User: An arginine projects from a helix of the Lactobacillaceae bacteriocin immunity protein, in a site that mixes leucines with charged residues. What does a nanobody need to bind there?

Target: MSTQSQITQTQVLDAISRAALMLERQDAAQSGLQLLLNEFRRSLLQTSGQAATTVLYHGKIKSYLLQHPSNYPDSVAALSSLLDHFVAAQ

Starting nanobody: EVQLVESGGGLVQPGGSLRLSCAASGFTDRLDFMSWVRQAPGKGLEWIGRIFADESTYYNPSLKSLVTISRDNSKNTLYLQMNSLRAEDTATYYCAKAVVVFPSGEFDEGDEDYWGQGTTVTVSS

A model of the two together, with the target as the first chain:
């Protein structure tokens, strides 16, 4: 049975990059998220075990967003939703 | 080995058009978000636009009417179509893959970024 409908690493990378691109540099919460997203992106680009890395950073991002409320762009919610679906499928 | 190679630059008259290409190799299944950037003589770097692996684009607002970015994922190649060229569009044009993504409206050269050698466009009568 084919599983080609599963979320791919490229889809995850695009979602991270789109979220990071849209953040407000002058907002302290959003600047901190930008650092976390780029850590996540760097890890995916430079390491094996991409699924485990994605599960790890999904948790880090969820915790961060809970602890640092802000008027985040829609791309952050889109990333969070994508990661929710990724983890649910693991 | 990771490599980005731009091509398609040259001399063009004002009002003319050019299509630039960027061939990417060595990225395996990790080629995602890519950028086009230019540098006019004596000026700093100016981002032109960005393109995601899903082919959606995000442009510098000041250049949006003049350029179109596209990609062919089967060939790992990016394209920059430029129309109605002006003398101020004379520059070296680069494609780049950033490891660190910064908010829009800025371009920052990261130590881990991958760059091509650039291709030069001269717009002259």
């Amino acid at each position: 049975m084919s599983t080609q409908s599963q979320i791919t690493q490229t889809q995850v990378l695009d979602a991270i990059s789109r979220a990071a691109l849209m953040l407000e540099r002058q907002d302290a919460a959003q600047s901190g998220l930008q650092l976390l997203l780029n850590e996540f992106r760097r890890s995916l680009l430079q390491t094996s075990g991409q699924a485990a890395t994605t599960v790890l950073y999904h948790g880090k991002i969820k915790s961060y967003l809970l602890q640092h409320p802000s008027n985040y762009p829609d791309s952050v919610a889109a990333l969070s939703s994508l990661l929710d679906h990724f983890v649910a499928a693991q | 080995e990771v490599q980005l190679v731009e091509s398609g630059g040259g001399l063009v008259q004002p009002g003319g058009s050019l299509r630039l290409s960027c061939a990417a190799s060595g990225f395996t299944d990790r080629l995602d978000f890519m950028s086009w950037v230019r540098q006019a003589p004596g000026k700093g770097l100016e981002w032109i636009g960005r393109i995601f692996a899903d082919e959606s684009t995000y442009y510098n607002p000041s250049l949006k009417s003049l350029v179109t970015i596209s990609r062919d994922n089967s060939k790992n190649t990016l394209y920059l179509q430029m129309n109605s060229l002006r003398a101020e569009d004379t520059a070296t044009y680069y494609c780049a893959k950033a490891v660190v993504v910064f908010p829009s409206g800025e371009f920052d050269e990261g130590d881990e970024d991958y760059w091509g050698q650039g291709t030069t466009v001269t717009v002259s009568s």

Reply: That residue is target Arg41. All structures and binding effects here are computed rather than measured, and may be mistaken. Numbering runs sequentially along each chain, not by an antibody scheme. Every substitution is in the binder, and each design is compared with the baseline, the best so far.

User: What does p.Lys97Asp do?

Reply: Predicted affinity decreases sharply. Lys97 in CDR3 lies near the like charge of target Arg41, so an acid looks suitable, but the variant has no reliable pose. The contacts don't explain why.

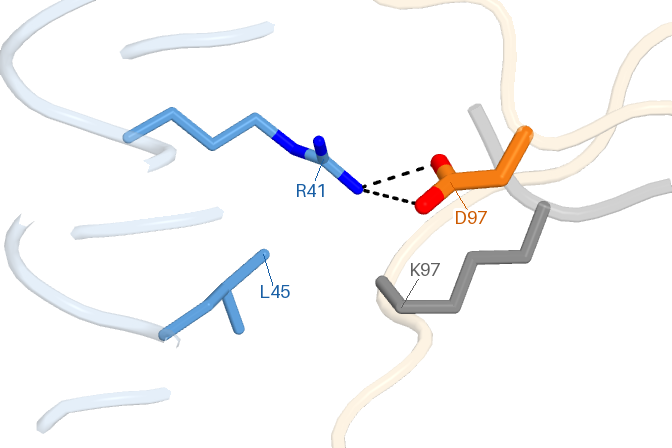
Substitution p.Lys97Asp is shown with the old side chain gray, the new one orange, and target Arg41 and Leu45 blue. The close-ups each come from a single predicted structure, whose polar contacts are dashed; a bond that most other predictions lack is treated as absent in the text.

User: And p.Arg30Tyr + p.Phe33Trp + p.Arg50Glu + p.Phe52His?

Reply: The set is computed to be strongly unfavorable. In the baseline, Arg30 holds target Leu45, while the other three share target Leu21. No dependable arrangement emerges afterward, and no single substitution can be blamed.

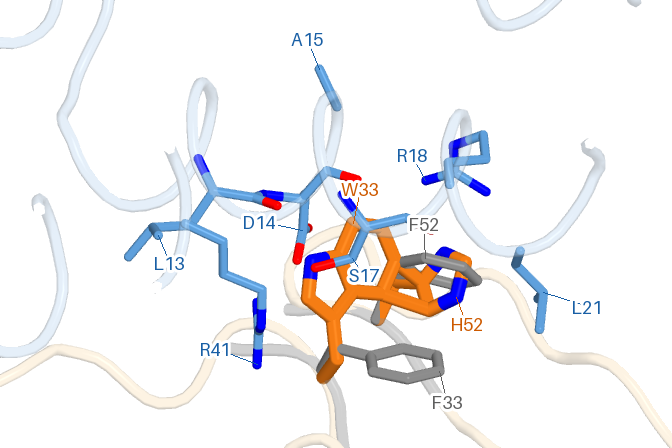
Overlaid on the earlier pose, p.Phe33Trp + p.Phe52His appear with target Asp14, Ser17, Arg18 and Leu21.

User: What about p.Asp29Phe?

Reply: Predicted affinity increases greatly, making this the baseline. Asp29 in CDR1 has a backbone hydrogen bond to target Thr10, whereas Phe29 has no lasting contact. Binder Leu31 gains packing against target Gln9 and Leu13, though some packing on target Ser17 and Leu21 is lost. The benefit may be indirect, through a reshaped loop.

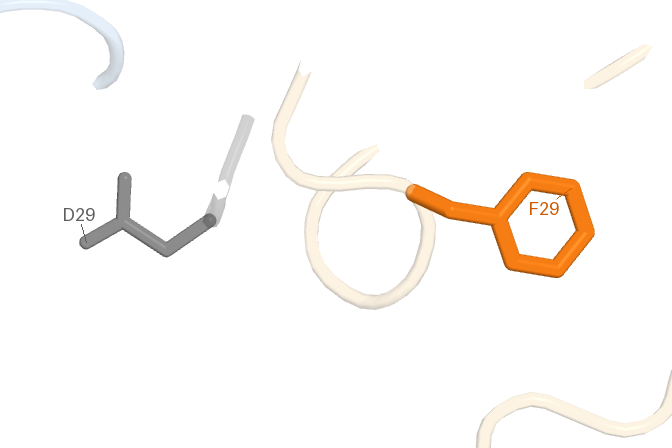
Substitution p.Asp29Phe is shown with the old binder overlaid on the new pose.

User: How does p.Asp32His fare?

Reply: It is predicted to impair binding severely. Asp32 in CDR1 forms a salt bridge with target Arg41, which histidine cannot replace, and the binder's placement becomes uncertain.

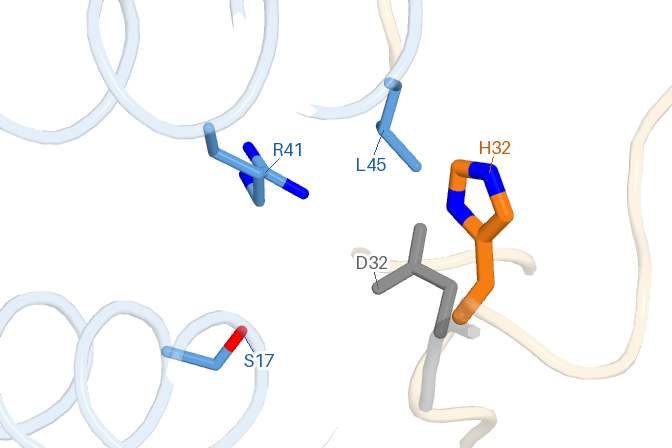
Target Ser17, Arg41 and Leu45 are drawn around p.Asp32His.

User: And p.Val101Phe?

Reply: Predicted affinity decreases steeply. Val101 in CDR3 nestles against target Ala20, Leu21 and Arg41, its backbone hydrogen bonding to target Gln34 and Asn38. Phe101 only rests against Gln34, suggesting that the ring is too large for valine's niche.

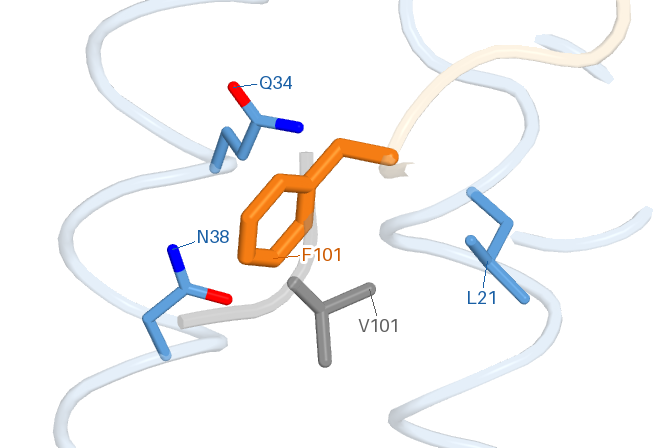
With the old binder overlaid on the new pose, p.Val101Phe appears beside target Leu21, Gln34 and Asn38.

User: What of p.Leu31Ala + p.Asp32Lys + p.Phe52Tyr + p.Ser56Glu?

Reply: Together they are computed to be highly unfavorable, with no trustworthy pose. Leu31 and Phe52 originally supply packing, while Asp32 and Ser56 engage target Arg41 and Arg18, respectively. Trimming the leucine or putting lysine near arginine could hurt, but neither is isolated.

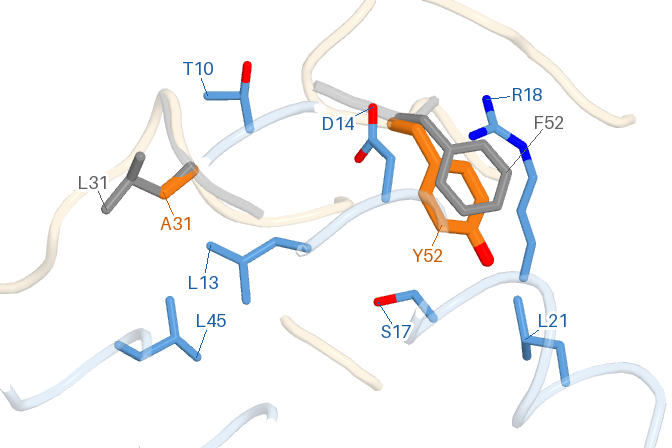
On the earlier pose, p.Leu31Ala + p.Phe52Tyr are shown with target Leu13, Asp14, Arg18, Leu21 and Leu45.

User: What happens with p.Ala53Leu?

Reply: A large decrease in affinity is predicted. Ala53 in CDR2 touches target Thr10 and bonds through its backbone to target Asp14. Leucine may crowd this close approach, though its position cannot be modelled with confidence.

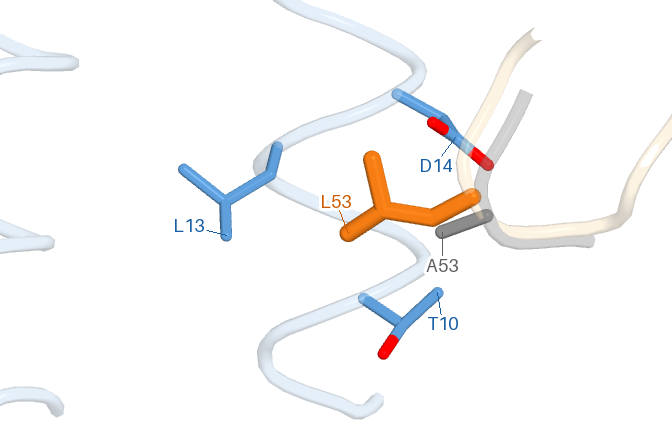
Target Thr10, Leu13 and Asp14 accompany p.Ala53Leu.

User: And p.Asp32His + p.Ser56Asp + p.Val99Asp + p.Ser104Pro?

Reply: This design is predicted to impair binding. His32 trades the salt bridge with target Arg41 for packing on target Leu45. Asp56 turns a hydrogen bond with target Arg18 into a salt bridge, and Asp99 keeps the backbone bond to Arg41. Pro104, lacking an amide hydrogen, touches target Leu21 but loses the backbone bond to it, one possible cost.

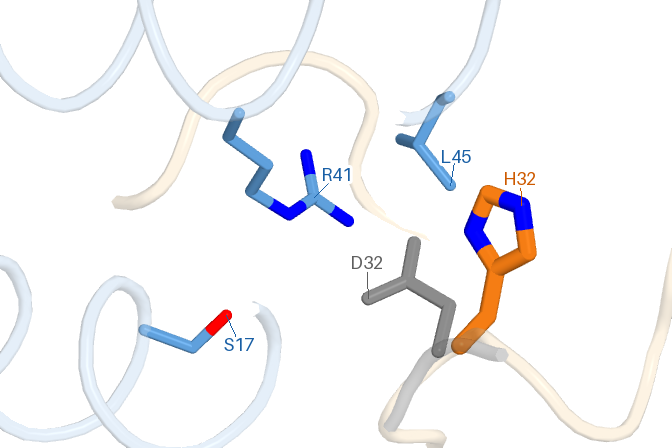
Substitution p.Asp32His appears with target Ser17, Arg41 and Leu45.

User: What does p.Val101Gly do?

Reply: It is computed to be very unfavorable, leaving the pose unresolved. Glycine has no side chain to pack against target Ala20, Leu21 and Arg41, and may also loosen the loop.

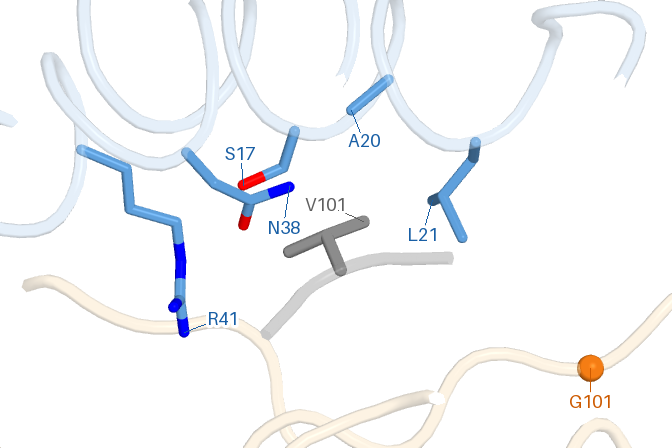
Laid onto the earlier pose, p.Val101Gly is shown with target Ala20, Leu21, Asn38 and Arg41.

User: How about p.Asp32His + p.Phe33Ile + p.Ala53Pro + p.Val99Asn?

Reply: Predicted affinity decreases markedly, and no clear docking remains. The original residues contact target Thr10, Asp14, Ser17 and Arg41. Proline could disrupt the backbone bond from binder position 53 to Asp14, but the effects are inseparable.

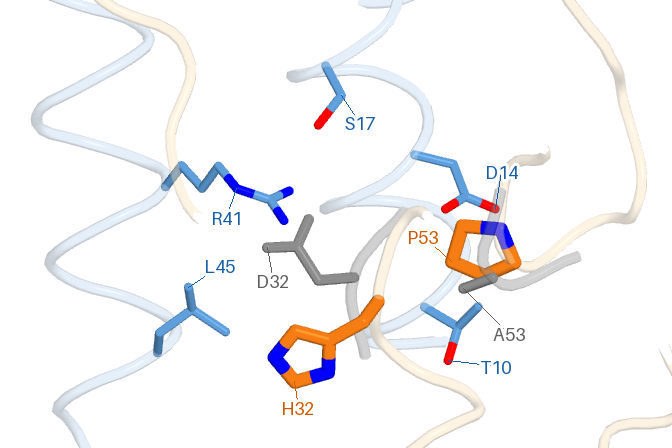
Target Thr10, Asp14, Arg41 and Leu45 are drawn with p.Asp32His + p.Ala53Pro.

User: And p.Val101Thr?

Reply: This is predicted to impair binding greatly, with no settled pose. Threonine is about valine's size but swaps a methyl for a hydroxyl, so the patch at target Ala20 and Leu21 seems to need nonpolar character as well as fit.

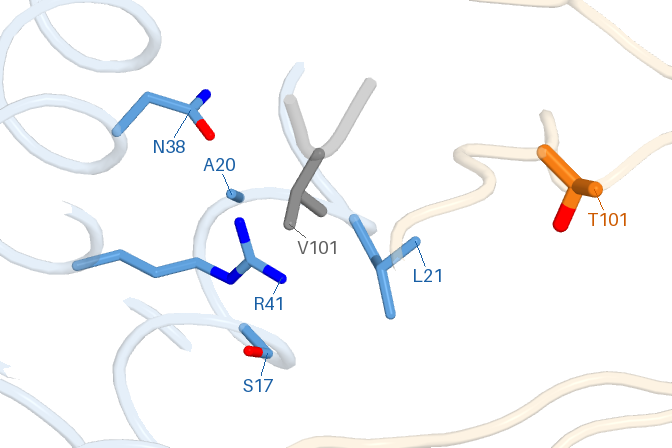
Substitution p.Val101Thr is overlaid on the earlier pose beside target Ala20, Leu21, Asn38 and Arg41.

User: What about p.Asp54Ser?

Reply: Predicted affinity decreases substantially. Asp54 in CDR2 sits near the like charge of target Asp14 but pairs with target Arg18. Serine keeps the backbone bond to Asp14 and adds another hydrogen bond to it, yet loses the salt bridge, which apparently matters more.

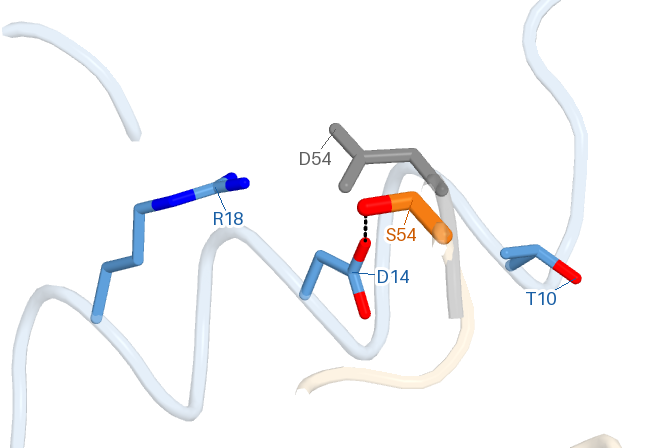
Target Thr10, Asp14 and Arg18 are shown around p.Asp54Ser.

User: And p.Asp32His + p.Tyr58Asp + p.Val99Ser + p.Glu112Tyr?

Reply: The combination is predicted to improve binding and becomes the baseline, retaining Phe29. His32 gives up target Arg41 for Leu45, Ser99 preserves the backbone bond to Arg41, and positions 58 and 112 have no persistent contact before or after. Elsewhere, binder Asp111 gains a salt bridge and Pro103 a backbone bond to target Arg25. Binder Ser104 adds a hydrogen bond to target Leu21's backbone, and binder Lys97 no longer lies close to Arg41. Since His32 alone is computed to be unfavorable, context evidently matters, but no one substitution earns the credit.

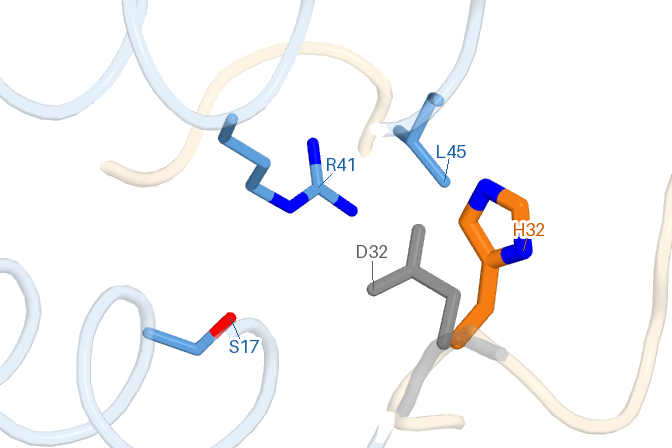
Substitution p.Asp32His is drawn beside target Ser17, Arg41 and Leu45.

User: How does p.Asp111Trp fare?

Reply: It is computed to be strongly unfavorable, and the binder cannot be placed reliably. Bulky, neutral tryptophan cannot keep CDR3's salt bridge to target Arg25, a likely reason.

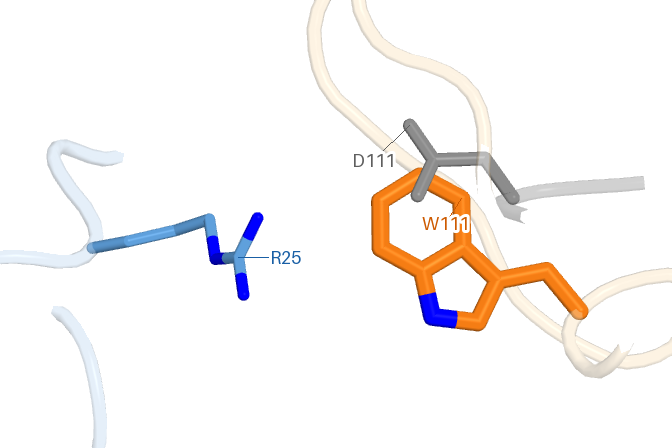
Target Arg25 is shown with p.Asp111Trp.

User: What of p.Arg30Lys + p.Asp54Ser + p.Ser104Arg + p.Asp111Asn?

Reply: Predicted affinity decreases sharply. Arg30 only grazes target Gln9 and Thr10, and Lys30 makes no stable contact. Arg104 keeps just the backbone-to-backbone bond with target Leu21. Ser54 and Asn111 forfeit the salt bridges to target Arg18 and Arg25, plausibly the main cost.

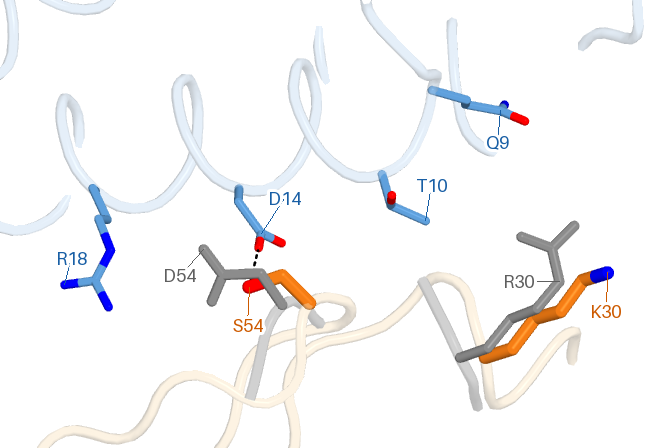
Substitutions p.Arg30Lys + p.Asp54Ser appear with target Gln9, Thr10, Asp14 and Arg18.

User: And p.Pro103Glu?

Reply: It is predicted to impair binding severely. Pro103 in CDR3 lies against target Leu23 and Arg25. Glutamate keeps the backbone bond to Arg25 but loses the packing and gains no salt bridge, suggesting that the ring's shape matters more here than charge.

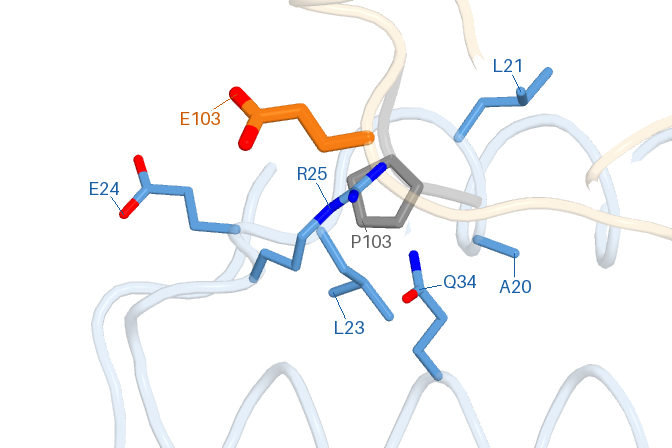
Target Leu23, Glu24, Arg25 and Gln34 are drawn around p.Pro103Glu.

User: Which design is best overall?

Reply: The one carrying p.Asp29Phe + p.Asp32His + p.Tyr58Asp + p.Val99Ser + p.Glu112Tyr, with predicted affinity far above the start.

Its sequence: EVQLVESGGGLVQPGGSLRLSCAASGFTFRLHFMSWVRQAPGKGLEWIGRIFADESTDYNPSLKSLVTISRDNSKNTLYLQMNSLRAEDTATYYCAKASVVFPSGEFDEGDYDYWGQGTTVTVSS

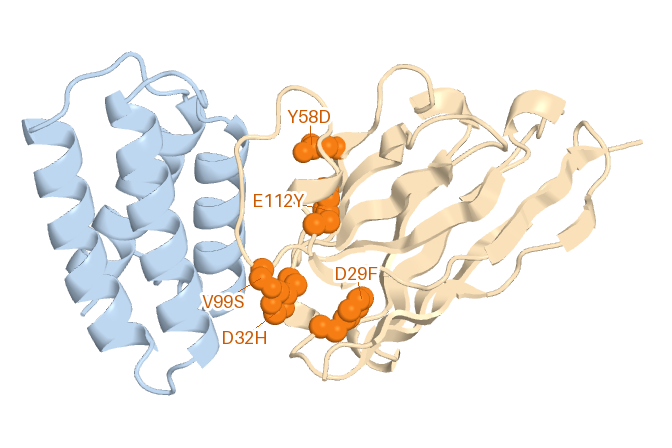
The whole complex shows the target pale blue, the binder pale orange, and side chains that differ from the start as orange spheres.

User: What does this target want from a binder?

Reply: The predictions favor closely fitted packing flanked by salt bridges. Binder position 101 suits a compact, nonpolar valine against target Ala20, Leu21 and Arg41. Binder Leu31 and Phe52 supply hydrophobic packing on the helices, Pro103 fits the target loop, and position 53 is best kept small. Acids at binder positions 54 and 111 pair with target Arg18 and Arg25. Binder Phe29 is favored without steady contact, and His32 only alongside its companions in the best design.

The predictions argue against enlarging, removing or adding polarity to the side chain at 101, adding bulk at 53, replacing Pro103 or Lys97 with an acid, and giving up either flanking salt bridge.